# Mutations in a minibinder against a Thermotogaceae ligase

The target was a ligase from Thermotogaceae, possibly a single domain of it.

Target sequence: MFLLKTWNFPAKTNMAIDVVLAEMASQPLLRLYSWARPTISLGKHQKRIELNREYMEKAGIECVVRPTGGRAVLHWDELTYAFMVPSSHELAKKNLEDFHRTISERIFSALRKLDLPVEIEPRKGQVTKSPACFESPSMYEITLNGKKLVGSAQMRTKDFVLEHGSILFRTHVEEYARCLNLDPASLKDKFIGLEEVKDVSLENLSEKLVESFGELFGPIEYFTLNCELLNRVYEREDQFACPVS

Starting binder sequence: GEKEFEEMKKAMQDGIDEVARMLAVSSSEEMLVEAFNALLFAFFQILMKQGFSQVLLQVEKKLEEIFEKYKDDPEKIVEELNKYLKELRKLLRQ

Folding the sequences together gives this model.
Amino acid sequence: MFLLKTWNFPAKTNMAIDVVLAEMASQPLLRLYSWARPTISLGKHQKRIELNREYMEKAGIECVVRPTGGRAVLHWDELTYAFMVPSSHELAKKNLEDFHRTISERIFSALRKLDLPVEIEPRKGQVTKSPACFESPSMYEITLNGKKLVGSAQMRTKDFVLEHGSILFRTHVEEYARCLNLDPASLKDKFIGLEEVKDVSLENLSEKLVESFGELFGPIEYFTLNCELLNRVYEREDQFACPVS
Amino acid sequence: GEKEFEEMKKAMQDGIDEVARMLAVSSSEEMLVEAFNALLFAFFQILMKQGFSQVLLQVEKKLEEIFEKYKDDPEKIVEELNKYLKELRKLLRQ
């Protein structure tokens, strides 16, 4: 398995890297990353969602559109992961649900290595109309104290499977709700960050994620960026821009 | 303009300083690859916006040469990377 760590990258760059790496993947790749600014990522079908753009501009919160489906995520005080395999890999032969289960089990194992009392929910809860990812139920949802900890989305093409997601350290409920024109009270008890339960560093979480994924997909090889890859990323970045204003 | 050029030099200098801090912490393979990626990306963001792709290719080539030549000697890679960072700082002051 390849490992790539990139910290504090721009929002459009992060989305372009995930897709370009997935298109070029010759073996499983785990990318662990963070964002240069707090960022709302929209699912590919949410381009028309009404965001509080004035607030986001004042607060320094960026917007990006993901290549994956799903609902809006606030990336702030969190770790983002991306896992991708070529379509030739046996895991890519699994359906969406079984692929997602495999990834969720790796994340769950990593969180257990940190002595966190996480649970994995095999069933999807009640479907909501909320534009917020962390208010919406998912299958094999990872919870802590009964609250959603991880939000994820998957993309399948003829050439690859990509799944990426956010593991929260802090919820930023007020800011998240305000970006989406929601009442914070509707979100308050729906999701949780790791800092509410235990002092977990980004480095420690990253280390345990690498250990857990390495147990199934190892050995670990460190991925080196190059100019050809970065040129493809640069050419693709504007594809992920949010609609103007 | 001259202001944009000075801002570009400052941003590159900040990227070099970050890589130097990483190299001071560890010579592990993971840290060395992370430092390589961080330096290349910092120059890419600035140079591609300014149309200086030839400089970026030279930086990539130099980094690849250091890593290949000393692939079995991580402490030597750190030494050569620090030497290269000094050369880059010197060029940015001109």

All structures and changes in binding described here were computed, not measured.

## p.Glu34Gln

In essence, p.Glu34Gln left predicted binding where it was. Binder Glu34, in helix 2, had rested against target Lys5 and hydrogen-bonded to target Trp7. The neutral glutamine lost that bond and only grazed Lys5, while binder Met48 gained contact with target Tyr234. The glutamate's interactions therefore seemed dispensable, and the starting design remained the running best.

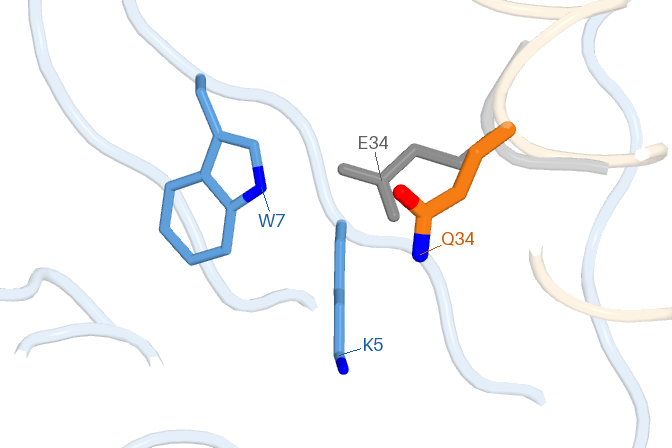
Binder p.Glu34Gln near target Lys5 and Trp7, with the old side chain gray, the new one orange and target residues blue. Here and below, any dashes link polar atoms that lie close in one sampled model; only those that persist from model to model count as bonds in the text.

## p.Glu29Met/p.Leu40Val/p.Gln45Tyr

For p.Glu29Met/p.Leu40Val/p.Gln45Tyr, the predicted direction of binding was downward. In binder helix 2, Met29 kept the contact with target Tyr222, and Tyr45 traded target Pro10 for hydrogen bonds to target Thr13 and Glu237. Binder Leu40 had reached target Leu225, Asn226 and Leu230, but the shorter valine reached only Leu225. Lost packing was a plausible cause, although no mutation was isolated. None was kept.

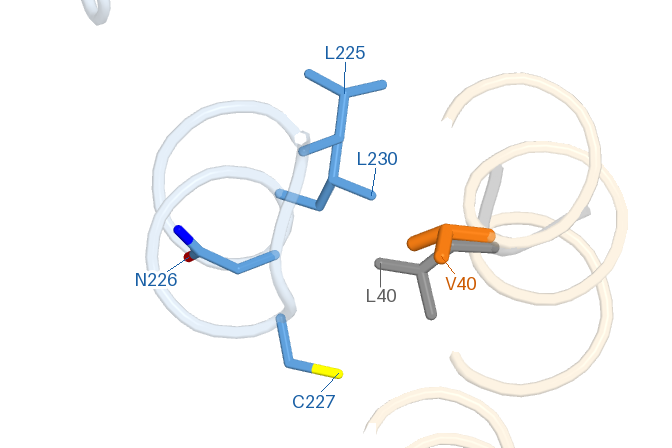
Binder p.Leu40Val with target Leu225, Asn226, Cys227 and Leu230.

## p.Phe44Asn/p.Glu60Gln

Following p.Phe44Asn/p.Glu60Gln, the complex showed improved predicted binding. In binder helix 2, Asn44 still met target Leu230 but lost the phenylalanine's contact with target Tyr234. In helix 3, Gln60 did what glutamate had done, lying against target Asn226 and Cys227 and hydrogen-bonding to the Cys227 backbone. Binder Met48 also picked up target Asn231.

A neutral amide may have been easier to shield from water than a carboxylate, but neither mutation could be credited separately. The pair entered the running best.

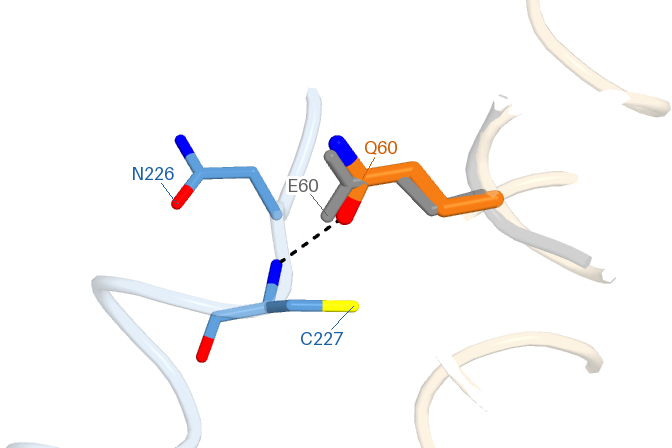
Binder p.Glu60Gln with target Asn226 and Cys227.

## p.Asn37Tyr

Variant p.Asn37Tyr was predicted to be a severely compromised binder. Binder Asn37, in helix 2, had hydrogen-bonded to the backbone of target Phe223 and Leu225 while fitting against target Thr224 and Leu225. With tyrosine, the binder could not be placed reliably on the target. A bulky ring probably could neither fit there nor reproduce the small amide's bonds. Asn37 stayed.

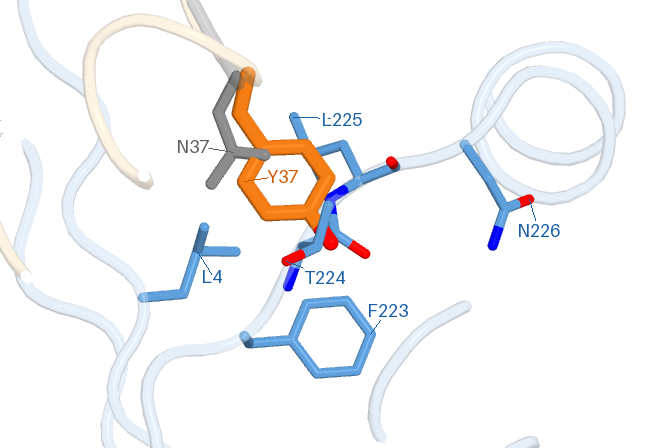
Binder p.Asn37Tyr, superimposed on the earlier design's pose, with target Phe223, Thr224 and Leu225.

## p.Ile46Ala

Predicted binding after p.Ile46Ala was better than that of the running best. Neither isoleucine nor the smaller alanine made lasting contact with the target from this helix 2 position. Elsewhere, binder Glu34 lost its hydrogen bond to target Trp7, and binder Leu57 lost its packing against target Cys227. Alanine generally favors helices, but the contacts did not explain the gain. The mutation was carried forward.

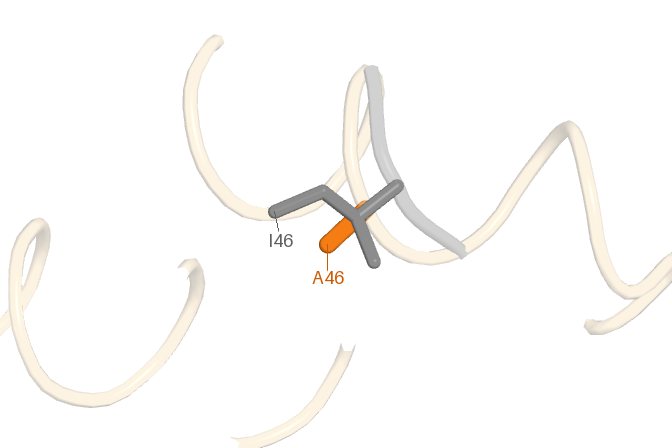
Binder p.Ile46Ala, with no target residue near enough to draw.

## p.Glu29Pro/p.Phe41Lys

Put simply, p.Glu29Pro/p.Phe41Lys pushed predicted binding sharply downward. In binder helix 2, Pro29 still touched target Tyr222. Binder Phe41 had covered target Phe9, Pro10 and Thr13, whereas lysine met only Phe9, and binder Leu40 gained contact with target Leu225. A charge on this largely nonpolar patch was probably costly, though proline may also have disturbed the helix. Both mutations were dropped.

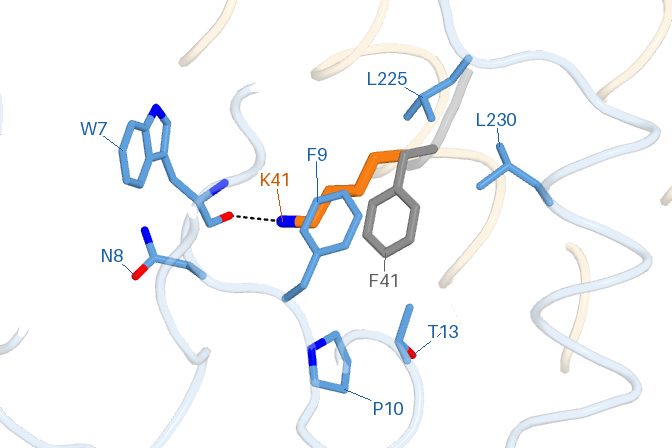
Binder p.Phe41Lys with target residues including Phe9, Pro10 and Thr13.

## p.Val33Glu

With p.Val33Glu, the direction of computed binding was steeply downward. Binder Val33, in helix 2, had sat against target Tyr222. Glutamate kept that contact and added a hydrogen bond to target Thr224. The likely lesson was that a new hydrogen bond need not repay the cost of partly burying a charge where a small hydrophobic group had been. Valine was retained.

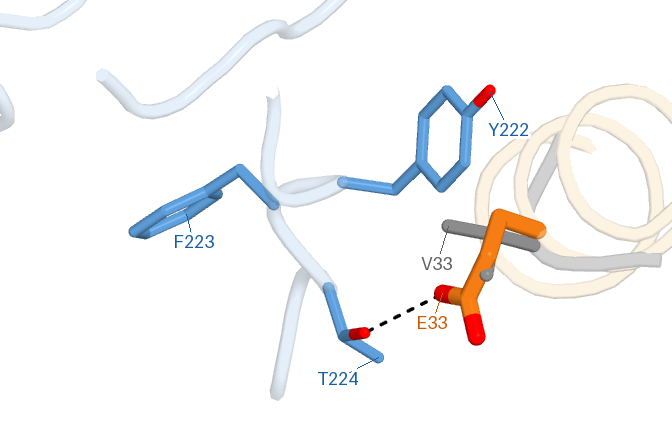
Binder p.Val33Glu with target Tyr222, Phe223 and Thr224.

## p.Ala42Lys

Following p.Ala42Lys, the modelled complex showed essentially unchanged binding. Neither residue engaged the target consistently from this helix 2 site, which probably explained why a long, charged side chain was tolerated. Binder Glu30 gained packing against target Lys5, and binder Glu34 regained its bond to target Trp7, without evident benefit. The running best kept Ala42.

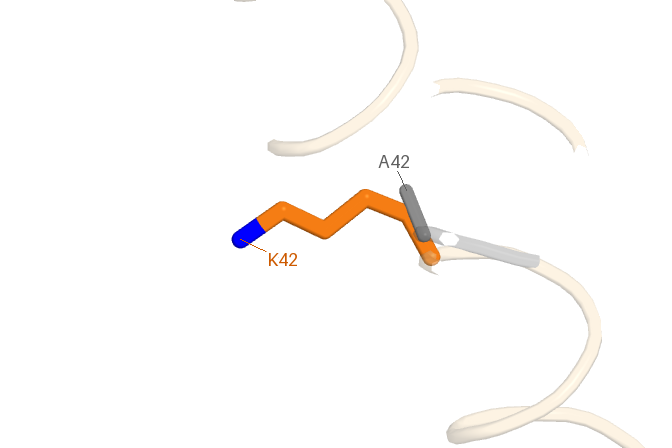
Binder p.Ala42Lys, with no target residue within drawing range.

## p.Phe41Leu

Variant p.Phe41Leu behaved in the predictions as roughly equivalent to the running best. Leucine at binder position 41 kept target Phe9 but exchanged target Pro10 and Thr13 for Thr6, Ile17 and Leu225. Binder Asn37 and Gln45 gained contacts with target Leu4 and Pro10, respectively, and binder Glu34 bonded to target Trp7. The site apparently accepted hydrophobic bulk without requiring an aromatic ring. Phe41 remained in place.

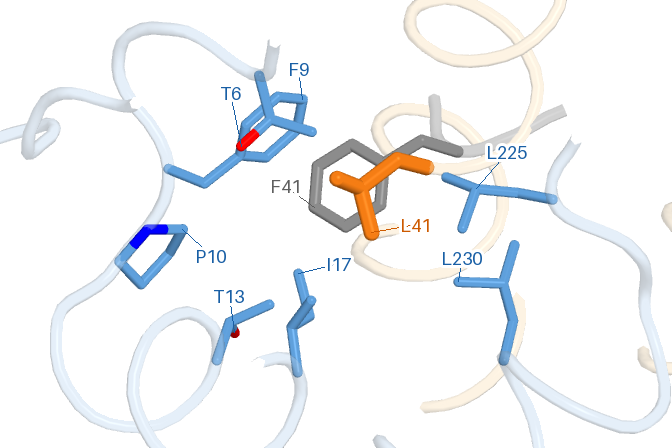
Binder p.Phe41Leu with target residues including Thr6, Phe9, Ile17 and Leu225.

## p.Leu56Ser

After p.Leu56Ser, computed binding surpassed that of the running best. Binder Leu56, in helix 3, had leaned on target Cys227, which the small, polar serine scarcely reached. Serine may have suited a partly exposed rim position, but the reduced contact did not itself explain the improvement. Ser56 was adopted.

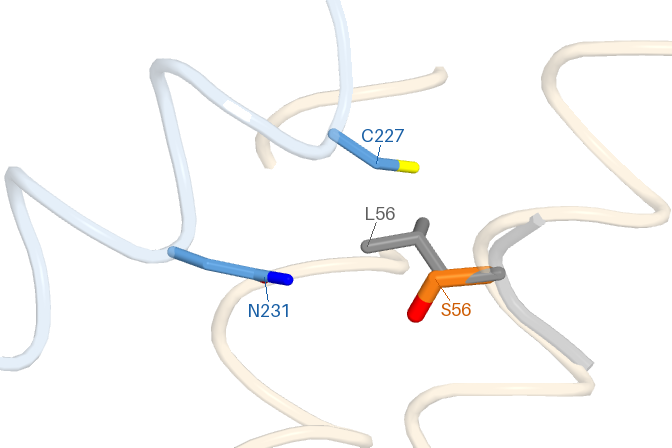
Binder p.Leu56Ser with target Cys227 and Asn231.

## p.Glu29Lys/p.Asn44Phe/p.Gln45Lys

Taken together, p.Glu29Lys/p.Asn44Phe/p.Gln45Lys pushed predicted binding upward. Binder Asn44 had touched target Leu230 and hydrogen-bonded to target Asn231, while the restored phenylalanine spread across both and reached target Tyr234. Binder Lys29 stayed against target Tyr222, and position 45 made only glancing contacts before and after. Binder Leu40 gained target Leu225, and binder Met48 lost target Asn231.

Broader aromatic packing may have helped, but so might the altered charges. All three mutations joined the running best.

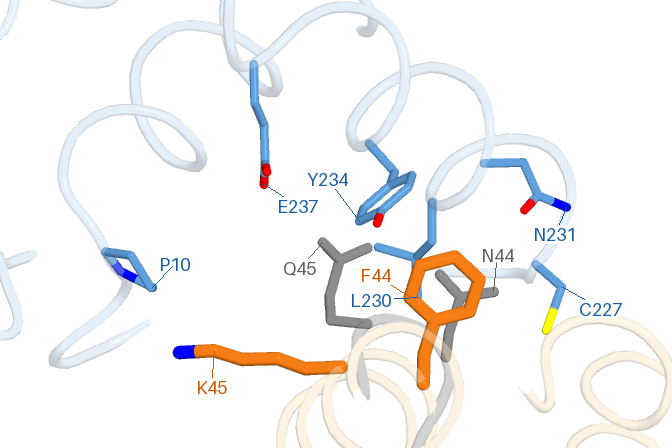
Binder p.Asn44Phe/p.Gln45Lys with target residues including Pro10, Leu230, Asn231 and Tyr234.

## p.Glu30Ser

For p.Glu30Ser, predicted binding moved in neither direction. Binder Glu30, in helix 2, had formed a salt bridge with target Lys5 and touched target Tyr222. Serine kept only the tyrosine contact. The ion pair apparently contributed little, as is common where water competes for the charges. The mutation was not taken forward.

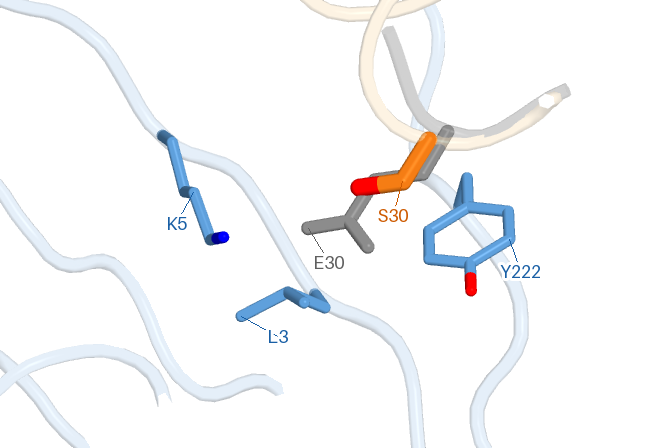
Binder p.Glu30Ser with target Leu3, Lys5 and Tyr222.

## p.Phe44Gln/p.Gln60Thr

Following p.Phe44Gln/p.Gln60Thr, the complex showed greatly impaired predicted binding. Binder Gln44 hydrogen-bonded to target Asn231 and the Leu230 backbone but lost target Tyr234. The shorter binder Thr60 still touched target Cys227, yet lost both the bond to its backbone and the contact with target Asn226. Binder Glu64 now met Asn226, and binder Glu34 left target Lys5.

Because a polar residue at position 44 had appeared in an improved variant, suspicion fell more on position 60, although this pair could not settle the matter. Neither mutation was kept.

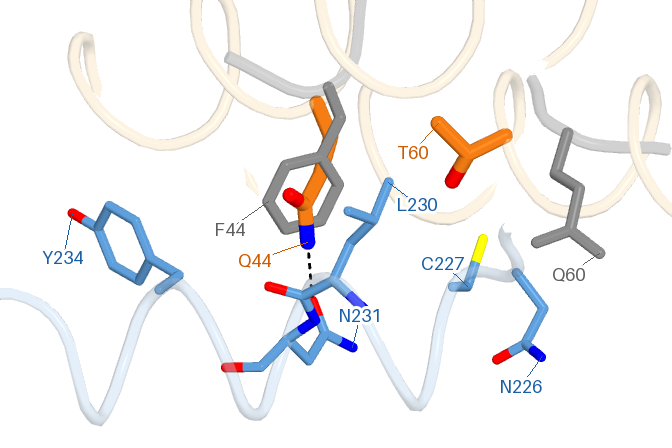
Binder p.Phe44Gln/p.Gln60Thr with target Asn226, Cys227, Leu230, Asn231 and Tyr234.

## p.Leu57Phe

Variant p.Leu57Phe was predicted to bind about as well as the running best. Binder Leu57, in helix 3, had only brushed target Cys227, whereas phenylalanine settled against target Cys227 and Glu228. Extra contact at this seemingly peripheral site brought no clear advantage, and leucine stayed.

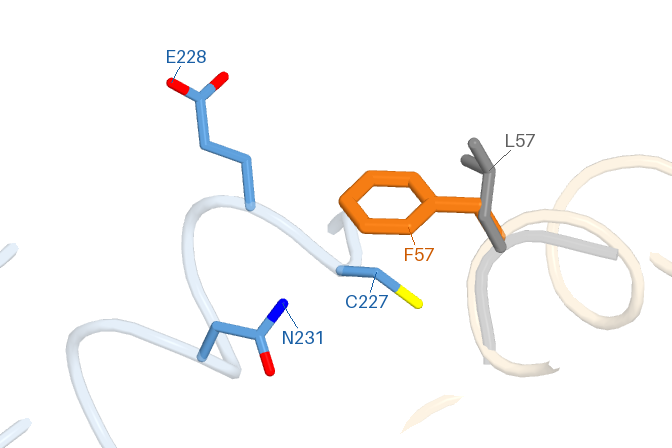
Binder p.Leu57Phe with target Cys227, Glu228 and Asn231.

## p.Leu40Tyr/p.Phe41Tyr

Modelled binding after p.Leu40Tyr/p.Phe41Tyr was far worse than that of the running best. Binder Tyr40 kept leucine's contacts with target Leu225, Asn226 and Leu230 and added a hydrogen bond to the target Cys227 backbone. Binder Tyr41 kept target Phe9, Pro10 and Thr13 and added Leu230. The contacts did not account for the loss, though crowding or buried hydroxyl groups might have. The pair was discarded.

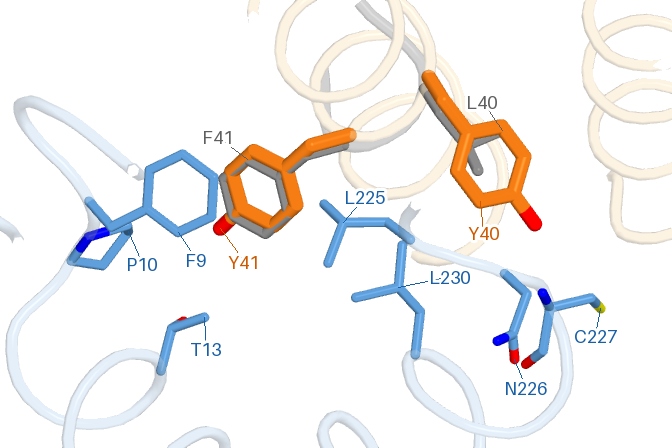
Binder p.Leu40Tyr/p.Phe41Tyr with target residues including Phe9, Thr13, Leu225, Cys227 and Leu230.

## p.Leu40Tyr

On its own, p.Leu40Tyr drove predicted binding far downward. Binder Tyr40 again kept leucine's partners and bonded to the target Cys227 backbone. Binder Phe41 gained target Leu230, but binder Phe44 and Met48 both lost target Tyr234, suggesting that the larger ring displaced its neighbors. This mutation thus sufficed for a large loss, leaving the effect of binder Tyr41 unresolved. Leu40 was retained.

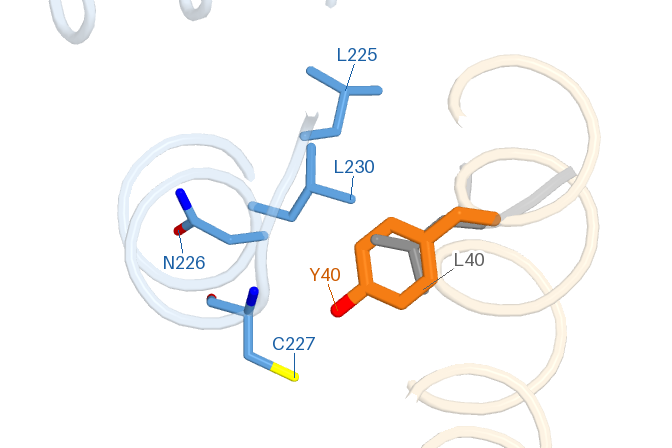
Binder p.Leu40Tyr with target Leu225, Asn226, Cys227 and Leu230.

## p.Met48Arg

For p.Met48Arg, computed binding showed no clear shift. Arginine lay against target Tyr234 from binder helix 2, just as methionine had. Both side chains are long and flexible, and the charge could presumably remain in water. The running best kept Met48.

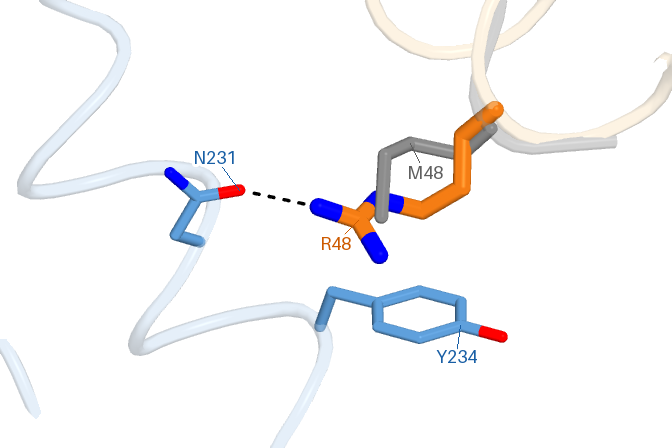
Binder p.Met48Arg with target Asn231 and Tyr234.

## The resulting design

The overall best design carried p.Glu29Lys/p.Gln45Lys/p.Ile46Ala/p.Leu56Ser/p.Glu60Gln, with position 44 back at its original phenylalanine. It was predicted to bind far better than the starting design, and its interface was modelled with confidence.

Final binder sequence: GEKEFEEMKKAMQDGIDEVARMLAVSSSKEMLVEAFNALLFAFFKALMKQGFSQVSLQVQKKLEEIFEKYKDDPEKIVEELNKYLKELRKLLRQ

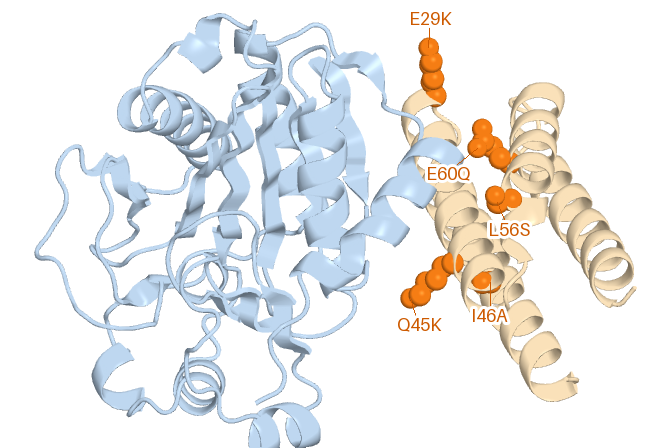
The final complex, with the target pale blue, the binder pale orange and side chains that differ from the start as orange spheres.

## What the predictions favored for this target

The predictions favored an interface carried by binder helix 2, with closely sized side chains. Small, nonpolar Val33 suited target Tyr222, and the compact amide of binder Asn37 suited the backbone of target Phe223 and Leu225. Binder Leu40 fitted target Leu225, Asn226 and Leu230, while position 41 took either phenylalanine or leucine against target Phe9. Binder Phe44 against target Leu230 and Tyr234, and helix 3 Gln60 bonded to the target Cys227 backbone, also appeared favorable, though only on evidence from combined mutations.

Around this core, the predictions preferred alanine at binder position 46 and serine at 56 to the original larger hydrophobic residues. Lysines at 29 and 45 were compatible with improvement, and positions 30, 34, 42, 48 and 57 tolerated the substitutions tried.

The changes to avoid in the binder were glutamate at 33 and tyrosine at 37 or 40, and less certainly valine at 40, lysine at 41 and threonine at 60. Added hydrogen bonds did not rescue predicted binding when a central side chain seemed to have an unsuitable size or charge.